# Reading an antibody interface on the toxin RelE

RelE is the toxin of a bacterial addiction module, or toxin–antitoxin system. The site considered here spans a helical region rich in acidic residues, an adjoining loop, and strands that carry several arginines.

Target sequence: MPLHIVRKLQAWIDDVEDVGLSEVRKIPGYHDEPLKGNRTGQRSIRLSKAYRAIYIIDQEGTIEIVKLLEISKHGY

The binder is an antibody Fv, starting from: VH: QVQLVQSGAEVKKPGASVKVSCKGSGYTFTDYVMHWVRQAPGQRLEWIGEIYTDTGGTKYNQKFKGRVTLTVDISASTAYMELSSLRSEDTAVYYCARTNFDDFYYLDIWGQGTLVTVSS VL: DVVMTQSPLSLPVTPGEPASISCRSSQSLDPVRLSNGLNWYLQKPGQSPQLLIYGVSNRASGVPDRFSGSGSGTDFTLKISRVEAEDVGVYYCMQSNLYPYTFGQGTKVEIK

Predicted starting complex, target first:
């Protein structure tokens, strides 16, 4: 996992803890969006062209990172 | 070389719609976010919205929500902006511009602009 | 929306002299860790805007080192150490920290 991606994810988590998710969603570049279909209830943020994090808000209101994806495979 | 080439000037009547195209070349189209910005005569630049070219995800300036639709055709490396219910105050030069995903978010390459004139 | 206010709006300069343009934001642009920051563009007569400075102080590729950016919080400055005739046009600041992206009114730099 590239170090700058780990740092960017940690910064997002820290920002959510500091100012809350609704304020963080106003920050450009993360492209926070709900997922559909079999992933309904999950959300995605973009950390770079190649990396995304999928997260949920659990029953207690806590952010949980479900998966960290590398997208740039063949064709990218 | 990296280029964004836009469709030609348009003259429209109030109430019509316009669709402006922006073709990217010299780079991997789906690696960049496409933005749309306009400049009415004598006015400051005004951000309209952005589209993530790989997913089709959009974010709009609330001022234009309901009248603007951003789309992409990945196979043609082309982004589109459609603005409906045109008014005379929509007369402006419309630009596409792309942005880098890194730690800074800025419009590094701009298209040549498309003049849209709305008149009776 | 974050309002960006530039001063001066008109800046007549003598070639070879320094120039300075101020940009103020209606709220702090200090980073919430991964801020996109404050950017500067030049629109030469009859042209599209072109990127000069990104992230407050980083020069874009091909931009001469006579251009420099600085600032923090709500106050930002673009400086041209020695103005050349090719530097005429309208300079815009832009913030990309919060949606929607917003631009200043522009500063028209012209040779006097």
């Amino acid at each position: 996992m590239p170090l700058h991606i780990v740092r960017k994810l940690q910064a997002w988590i820290d920002d959510v803890e500091d100012v809350g998710l609704s304020e963080v969603r106003k920050i450009p570049g993360y492209h926070d969006e709900p997922l559909k279909g079999n992933r309904t209830g999950q959300r995605s943020i973009r950390l770079s062209k190649a990396y995304r994090a999928i997260y949920i808000i659990d029953q207690e209101g806590t952010i949980e990172i479900v998966k960290l994806l590398e997208i740039s495979k063949h064709g990218y | 070389q990296v280029q964004l080439v836009q469709s030609g000037a348009e003259v429209k009547k109030p109430g019509a719609s316009v669709k402006v195209s922006c073709k990217g070349s010299g780079y991997t189209f789906t690696d960049y976010v496409m933005h749309w910005v306009r400049q009415a005569p004598g006015q400051r630049l005004e951000w309209i919205g952005e589209i993530y070219t790989d997913t089709g995800g959009t974010k709009y300036n609330q001022k234009f929500k309901g009248r603007v639709t951003l789309t992409v055709d990945i196979s043609a490396s082309t982004a589109y902006m459609e603005l409906s219910s045109l008014r005379s105050e929509d007369t402006a030069v419309y630009y596409c511009a792309r942005t880098n995903f890194d730690d800074f978010y800025y419009l590094d390459i701009w298209g040549q602009g498309t003049l849209v004139t709305v008149s009776s | 929306d974050v309002v960006m206010t530039q001063s001066p709006l008109s800046l007549p300069v003598t070639p070879g002299e320094p120039a300075s343009i101020s940009c103020r934001s209606s709220q702090s642009l200090d980073p919430v860790r991964l801020s996109n920051g404050l950017n500067w563009y030049l629109q030469k007569p009859g042209q599209s805007p072109q990127l000069l400075i990104y992230g407050v102080s980083n020069r874009a590729s091909g931009v001469p080192d006579r251009f420099s950016g600085s600032g923090s919080g709500t106050d930002f400055t673009l400086k041209i150490s020695r103005v050349e005739a090719e530097d005429v046009g309208v300079y815009y600041c832009m913030q990309s920290n919060l949606y929607p992206y917003t631009f200043g009114q522009g500063t028209k730099v012209e040779i006097k």

Binder residues carry H: or L: for the heavy or light chain, and residues without a prefix belong to the target. Numbering is sequential along each chain and follows no antibody scheme. Every structure and outcome below is a computed view of the interface, not a lab result. Each mutant is built on the current lead and compared with it.

## CDR-H2 and the surrounding loops

For the binder carrying H:Y52S/H:G57Y/L:V32F, association with the target is predicted to be favored over the starting design. H:Tyr52 lies against His31 and Arg46 and hydrogen-bonds to the Gly29 backbone, whereas the smaller serine bonds to His31 and Glu33. H:Tyr57 covers Glu33 and Pro34 on a loop that glycine only grazes. Nearby, H:Val33 and H:Glu50 engage His31, and H:Thr55 bonds to Glu33.

On the helical side, L:Phe32 keeps valine's contact with Asp15 and also reaches the hydrophobic Val19 and Ile27. A closer fit in both regions plausibly explains the gain, though no single change can take the credit. This mutant becomes the current lead.

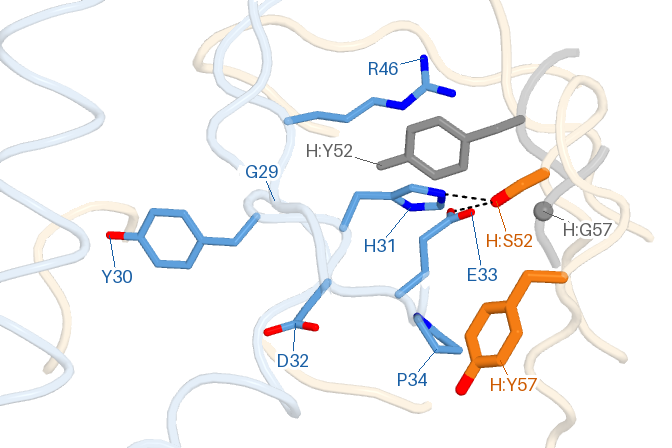
H:Y52S and H:G57Y beside the target stretch from Gly29 to Pro34 and Arg46, with old side chains gray, new ones orange and target residues blue. In every panel, a dashed line is a polar contact in that particular model; only those that persist from model to model count as bonds in the text.

H:D31K/H:Y105N/L:S96F is likely to be highly detrimental to binding relative to the current lead. In the lead, H:Asp31 rests against Lys49, H:Tyr105 hydrogen-bonds to Lys8 and the Gly29 backbone, and L:Ser96 brushes Pro28. The mutant cannot be placed reliably, so its contacts are unknown. A lysine facing Lys49 could be repelled, and asparagine may be too short to stand in for tyrosine, but these are inferences. The changes are dropped.

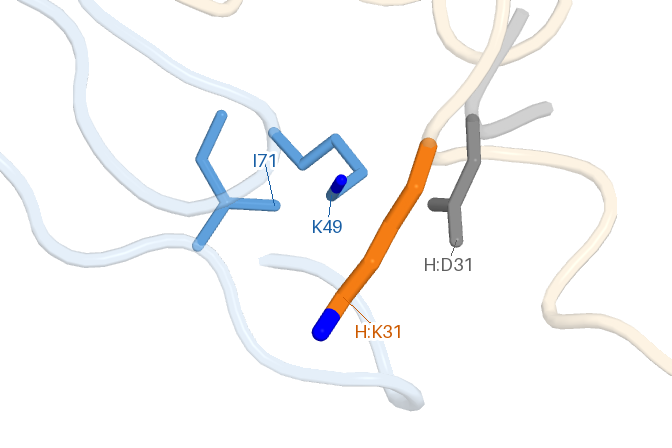
H:D31K with target Lys49 and Ile71.

The predicted effect of H:D54I on binding is negative. H:Asp54 forms salt bridges with Arg46 and Arg52, while isoleucine only skims Arg46. The hydrogen bonds from H:Glu50 and H:Ser52 to the target loop also disappear. The aspartate does sit near the like-charged Glu33, but its pairing with the arginines apparently outweighs that cost, and it stays.

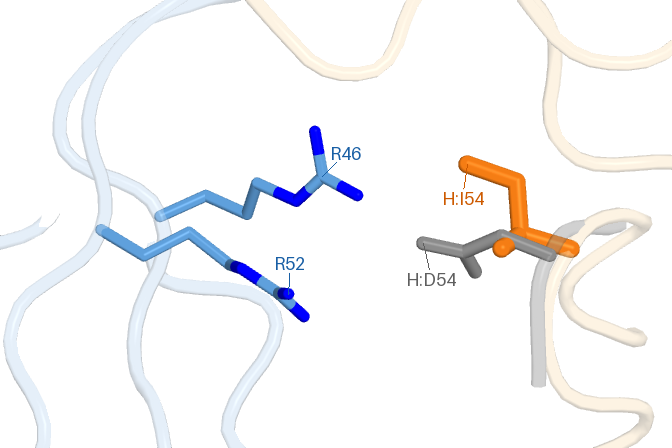
H:D54I with target Arg46 and Arg52.

## CDR-L3 and the heavy-chain aromatics

L:L98N on this target is a probable wash. Leucine lies along Lys26, whereas asparagine makes only glancing contact with Pro28. H:Tyr105 also trades its hydrogen bonds for contact with Pro28. The leucine's packing seems to matter little, and the lead is unchanged.

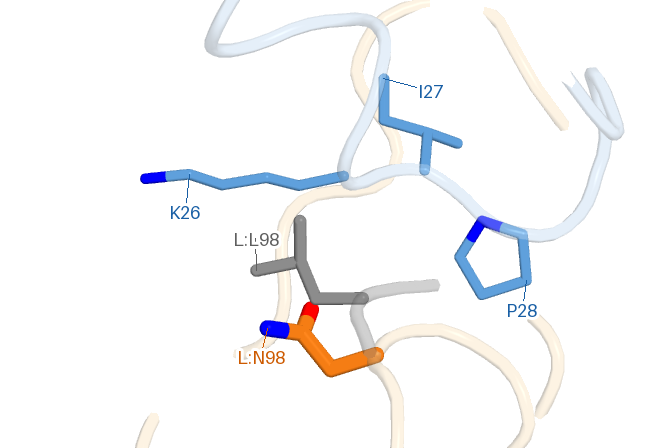
L:L98N with target Lys26, Ile27 and Pro28.

The bottom line on H:E50Q/H:F101R/L:Y99W is much poorer predicted binding. Beforehand, H:Glu50 hydrogen-bonds to His31, H:Phe101 nestles against His31, Arg46 and Ser48, and L:Tyr99 touches Pro28 while pairing backbone to backbone with Lys26. No trustworthy arrangement emerges for the mutant. Placing an arginine beside Arg46 is a reasonable suspect, but its effect cannot be separated from the other changes. None is kept.

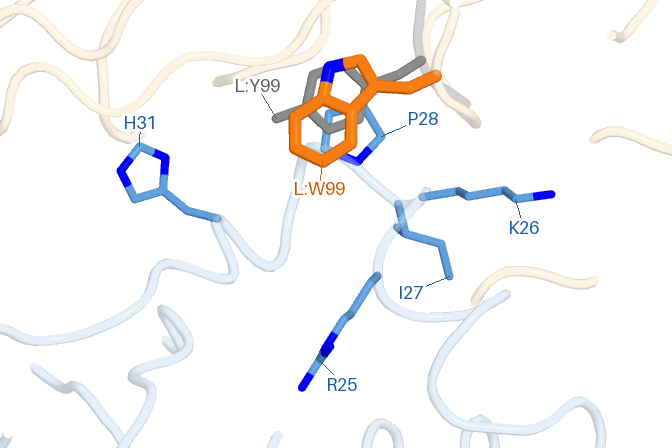
L:Y99W with target Arg25 through Pro28 and His31.

The H:Y32W mutant is expected to bind about as well as the current lead. Tyrosine just reaches Lys49, and tryptophan finds no consistent partner. H:Glu50 and H:Ser52 lose their bonds to His31, while L:Leu34 gains contact with Ile27. The larger ring offers no evident advantage, so tyrosine stays.

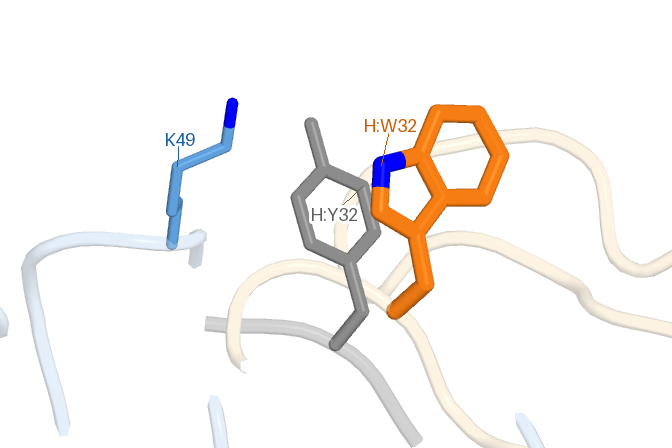
H:Y32W with target Lys49.

With H:F101L, predicted association is on par with the current lead. Leucine keeps the contact with Arg46 but gives up His31 and Ser48, and H:Tyr105 loses its hydrogen bonds. A smaller hydrophobic side chain appears sufficient here, although the lead retains phenylalanine.

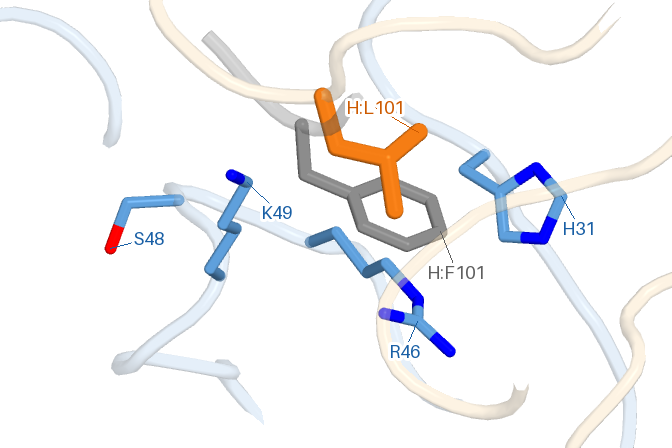
H:F101L with target His31, Arg46, Ser48 and Lys49.

L:L98I is likely neutral for binding. Isoleucine only brushes Lys26 and Pro28, where leucine sits against Lys26. Together with the asparagine result, this suggests a tolerant position. Leucine stays.

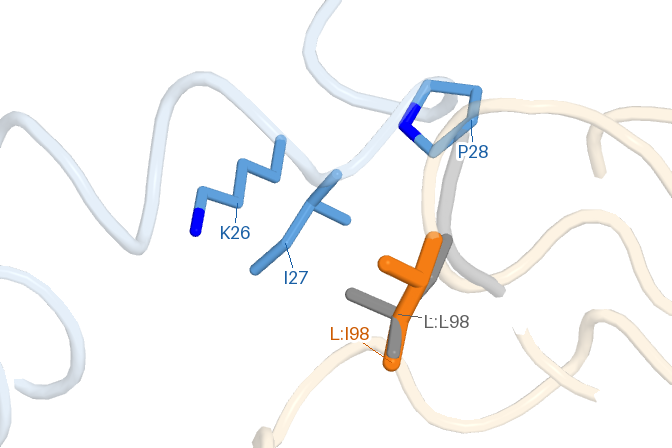
L:L98I with target Lys26, Ile27 and Pro28.

The computed effect of L:Y101L on binding is positive. Both tyrosine and leucine rest on Pro28. In the mutant, H:Tyr105 joins them at that proline and loses its bonds to Lys8 and Gly29. A compact aliphatic group may suit the proline ring, but the contacts do not really explain the gain, since the same H:Tyr105 shift accompanies the neutral L:L98N. This mutant becomes the current lead.

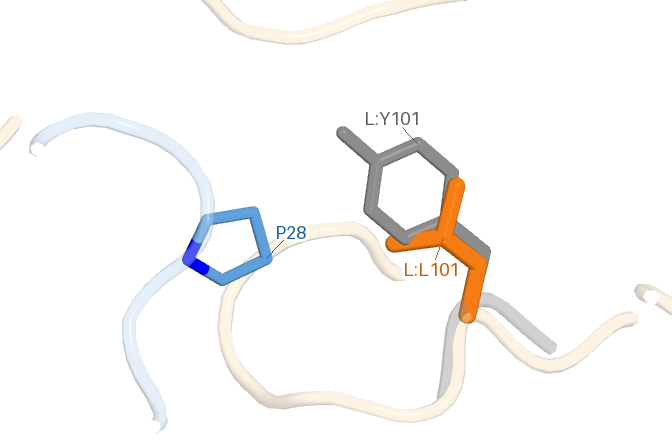
L:Y101L with target Pro28.

## Around target Arg46 and Lys49

H:F101D/H:Y105W/L:L34D is a probable impairment, and a large one. H:Asp101 holds none of phenylalanine's contacts with His31, Arg46 and Ser48. L:Leu34 lies against Lys8, Gly29 and Tyr30, but its replacement hardly reaches Lys8. H:Trp105 keeps Pro28 and Gly29 and adds His31, while the H:Asp54 bridge to Arg46 and the H:Asp31 contact with Lys49 are lost.

Both new aspartates replace hydrophobic residues near positive charges, yet neither forms a salt bridge. Lost packing is a plausible cause, though no change is isolated. The lead stands.

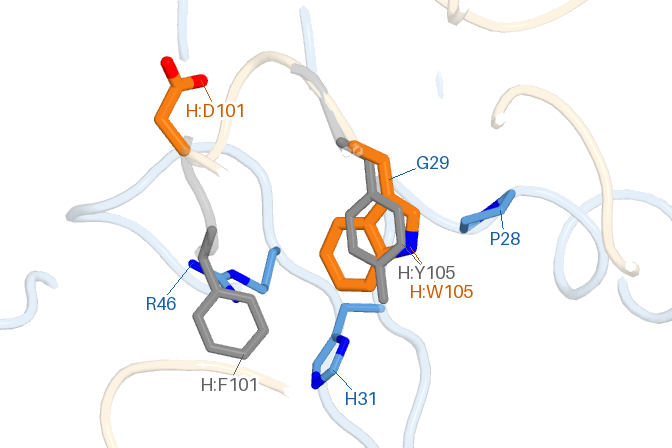
H:F101D and H:Y105W with target Pro28, Gly29, His31 and Arg46, the old binder overlaid on the new pose.

For H:S52Y/H:T55N/H:F101E, the bottom line is far poorer modelled binding. Tyrosine at H:52 touches His31 without serine's hydrogen bonds to His31 and Glu33. H:Asn55 loses threonine's bond to Glu33 and only grazes that residue and Arg46. H:Glu101 skims Arg46, Ser48 and Lys49 in place of phenylalanine's firmer contact. The bonds from H:Glu50 to His31 and from H:Lys59 to the Asp32 backbone also go. The polar network and the adjacent packing seem to suffer together, and the set is discarded.

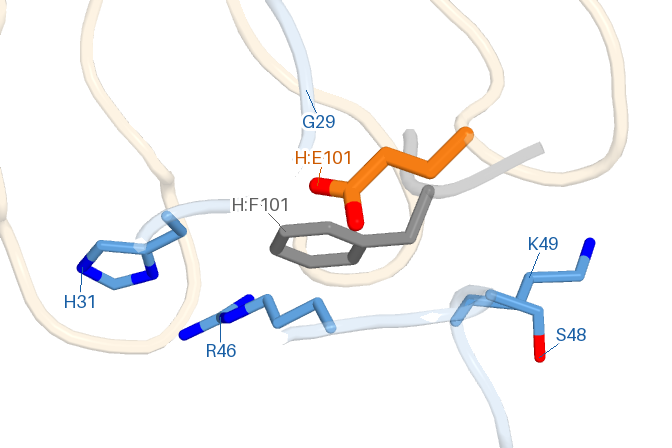
H:F101E with target Gly29, His31, Arg46, Ser48 and Lys49.

The H:D31T mutant is predicted to bind much as the current lead does. Aspartate's contact with Lys49 gives way to a light touch on Arg46. A negative charge therefore seems optional here, although that says little about tolerance for the earlier lysine. Aspartate stays.

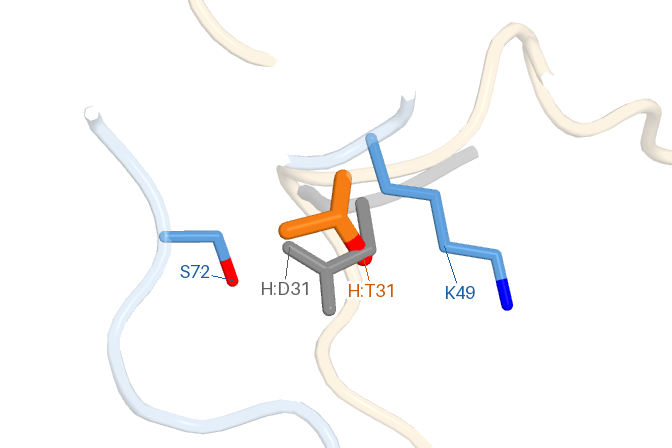
H:D31T with target Lys49 and Ser72.

## CDR-L1 and the target helices

For the binder carrying L:F32H, computed association is level with the current lead. Histidine keeps the contact with Ile27 but not those with Asp15 and Val19. Phenylalanine's wider reach thus looks dispensable, which cautions against crediting it for the first mutant's gain. The lead keeps phenylalanine.

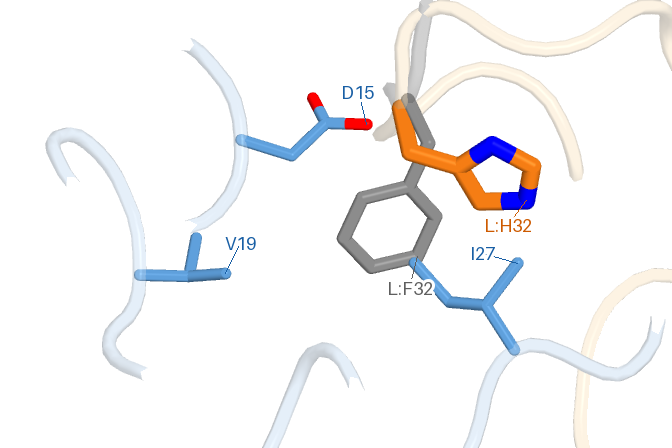
L:F32H with target Asp15, Val19 and Ile27.

L:P31R is likely beneficial for binding. Proline has no stable contact with the target, whereas arginine forms a salt bridge with Glu23. Neighboring L:Phe32 also meets Glu23, although L:Arg33 loses its bridge to Asp15. The long, positive side chain probably helps by reaching an unused acidic residue, and removing proline may also let the loop adjust. This mutant becomes the current lead.

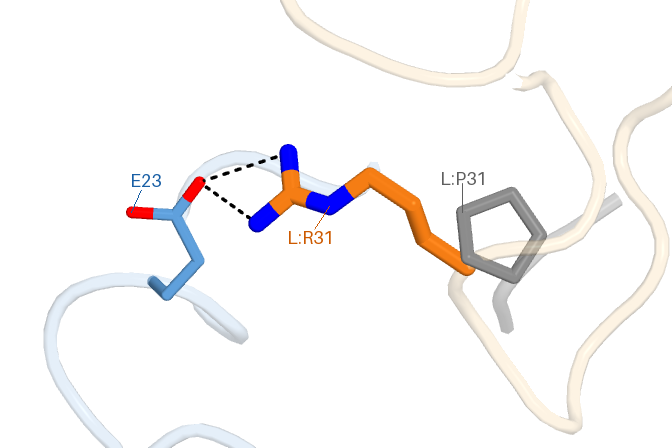
L:P31R with target Glu23.

## The target's C-terminus, Pro28 and His31

The expected effect of H:T30H on binding is neutral. Threonine makes marginal contact with the terminal Tyr76, and histidine has no lasting contact at all. That fits a position at the rim of the interface, and the change is not kept.

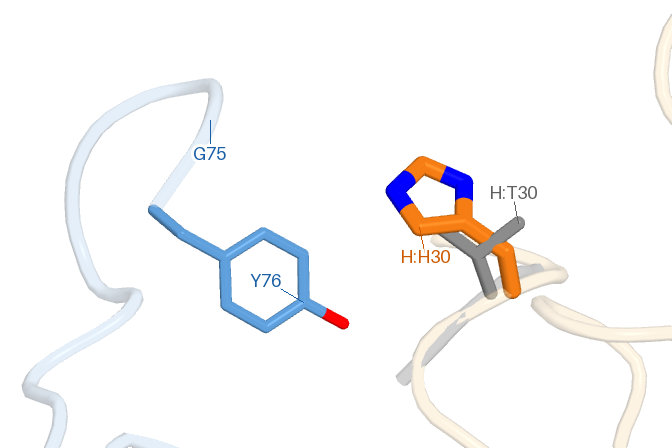
H:T30H with target Gly75 and Tyr76.

L:S96F alone is a probable wash. Phenylalanine settles against Pro28, which serine only brushes, while H:Tyr105 leaves Pro28 and bonds to Lys8. L:Arg33 regains its bridge to Asp15, but hydrogen bonds from H:Tyr32 to Lys49 and from H:Asp102 to Lys8 are lost. Gains and losses may cancel, and serine stays. The result points toward H:D31K or H:Y105N as the problem in the earlier combination, with the caveat that the lead has changed since then.

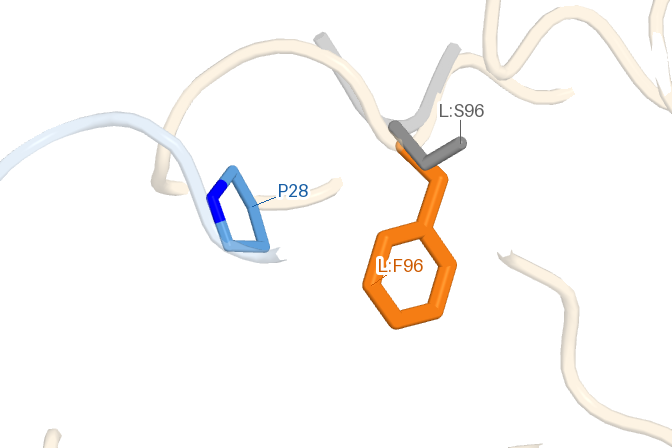
L:S96F with target Pro28.

The bottom line on H:E50R is that predicted binding is essentially unaffected. Glutamate's hydrogen bond to His31 goes, and arginine finds no regular partner. His31 also loses its contact with H:Val33 and its bond to H:Ser52, but it gains contact with H:Tyr105, and H:Asp31 forms a salt bridge with Lys49. The interface apparently absorbs even a charge reversal here. Glutamate is retained.

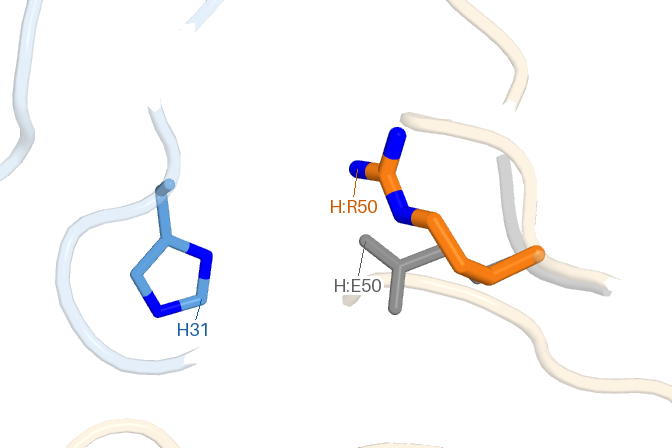
H:E50R with target His31.

## The whole interface

The best design overall carries H:Y52S/H:G57Y/L:P31R/L:V32F/L:Y101L. It is predicted to bind far better than the start, and its interface is modelled with confidence.

Final sequence: VH: QVQLVQSGAEVKKPGASVKVSCKGSGYTFTDYVMHWVRQAPGQRLEWIGEISTDTGYTKYNQKFKGRVTLTVDISASTAYMELSSLRSEDTAVYYCARTNFDDFYYLDIWGQGTLVTVSS VL: DVVMTQSPLSLPVTPGEPASISCRSSQSLDRFRLSNGLNWYLQKPGQSPQLLIYGVSNRASGVPDRFSGSGSGTDFTLKISRVEAEDVGVYYCMQSNLYPLTFGQGTKVEIK

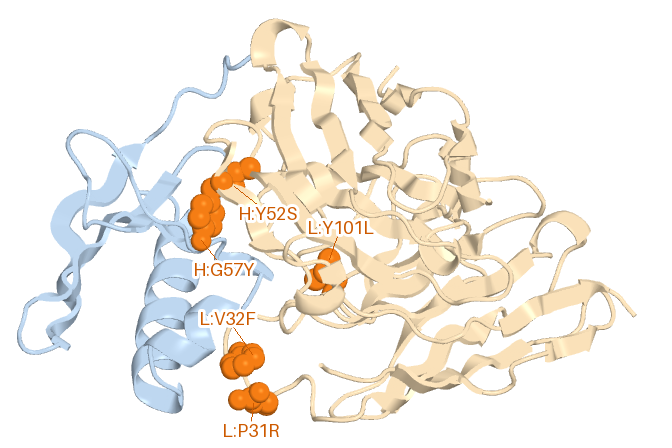
The final complex, with the target pale blue, the binder pale orange and side chains that differ from the start shown as orange spheres.

The predictions favor complementary charges at separate parts of the site. An aspartate at H:54 pairs with Arg46 and Arg52, and an arginine at L:31 reaches Glu23. Against Pro28, they prefer leucine to tyrosine at L:101. These preferences have the clearest support because each rests on a single change.

Along the loop from His31 to Pro34, they favor small hydroxyl side chains at H:52 and H:55 with tyrosine at H:57, although that evidence comes from combined changes. H:101 appears to suit a hydrophobic residue, either phenylalanine or leucine. The favored designs also keep leucine at L:34 and tyrosine at H:105 over Gly29, tyrosine at L:99 along Lys26, and arginine at L:33 against the acidic helix, but none of these is tested alone.

Positions H:30, H:31, H:32, H:50, L:32, L:96 and L:98 accept the single changes tried without predicted benefit. The predictions argue against making H:54 hydrophobic and, less directly, against restoring bulk at H:52 or putting a charge at H:101. Every combination with a charged H:101 fares far worse, whichever the sign, so a nearby target arginine is not reason enough to trade hydrophobic packing for an acid.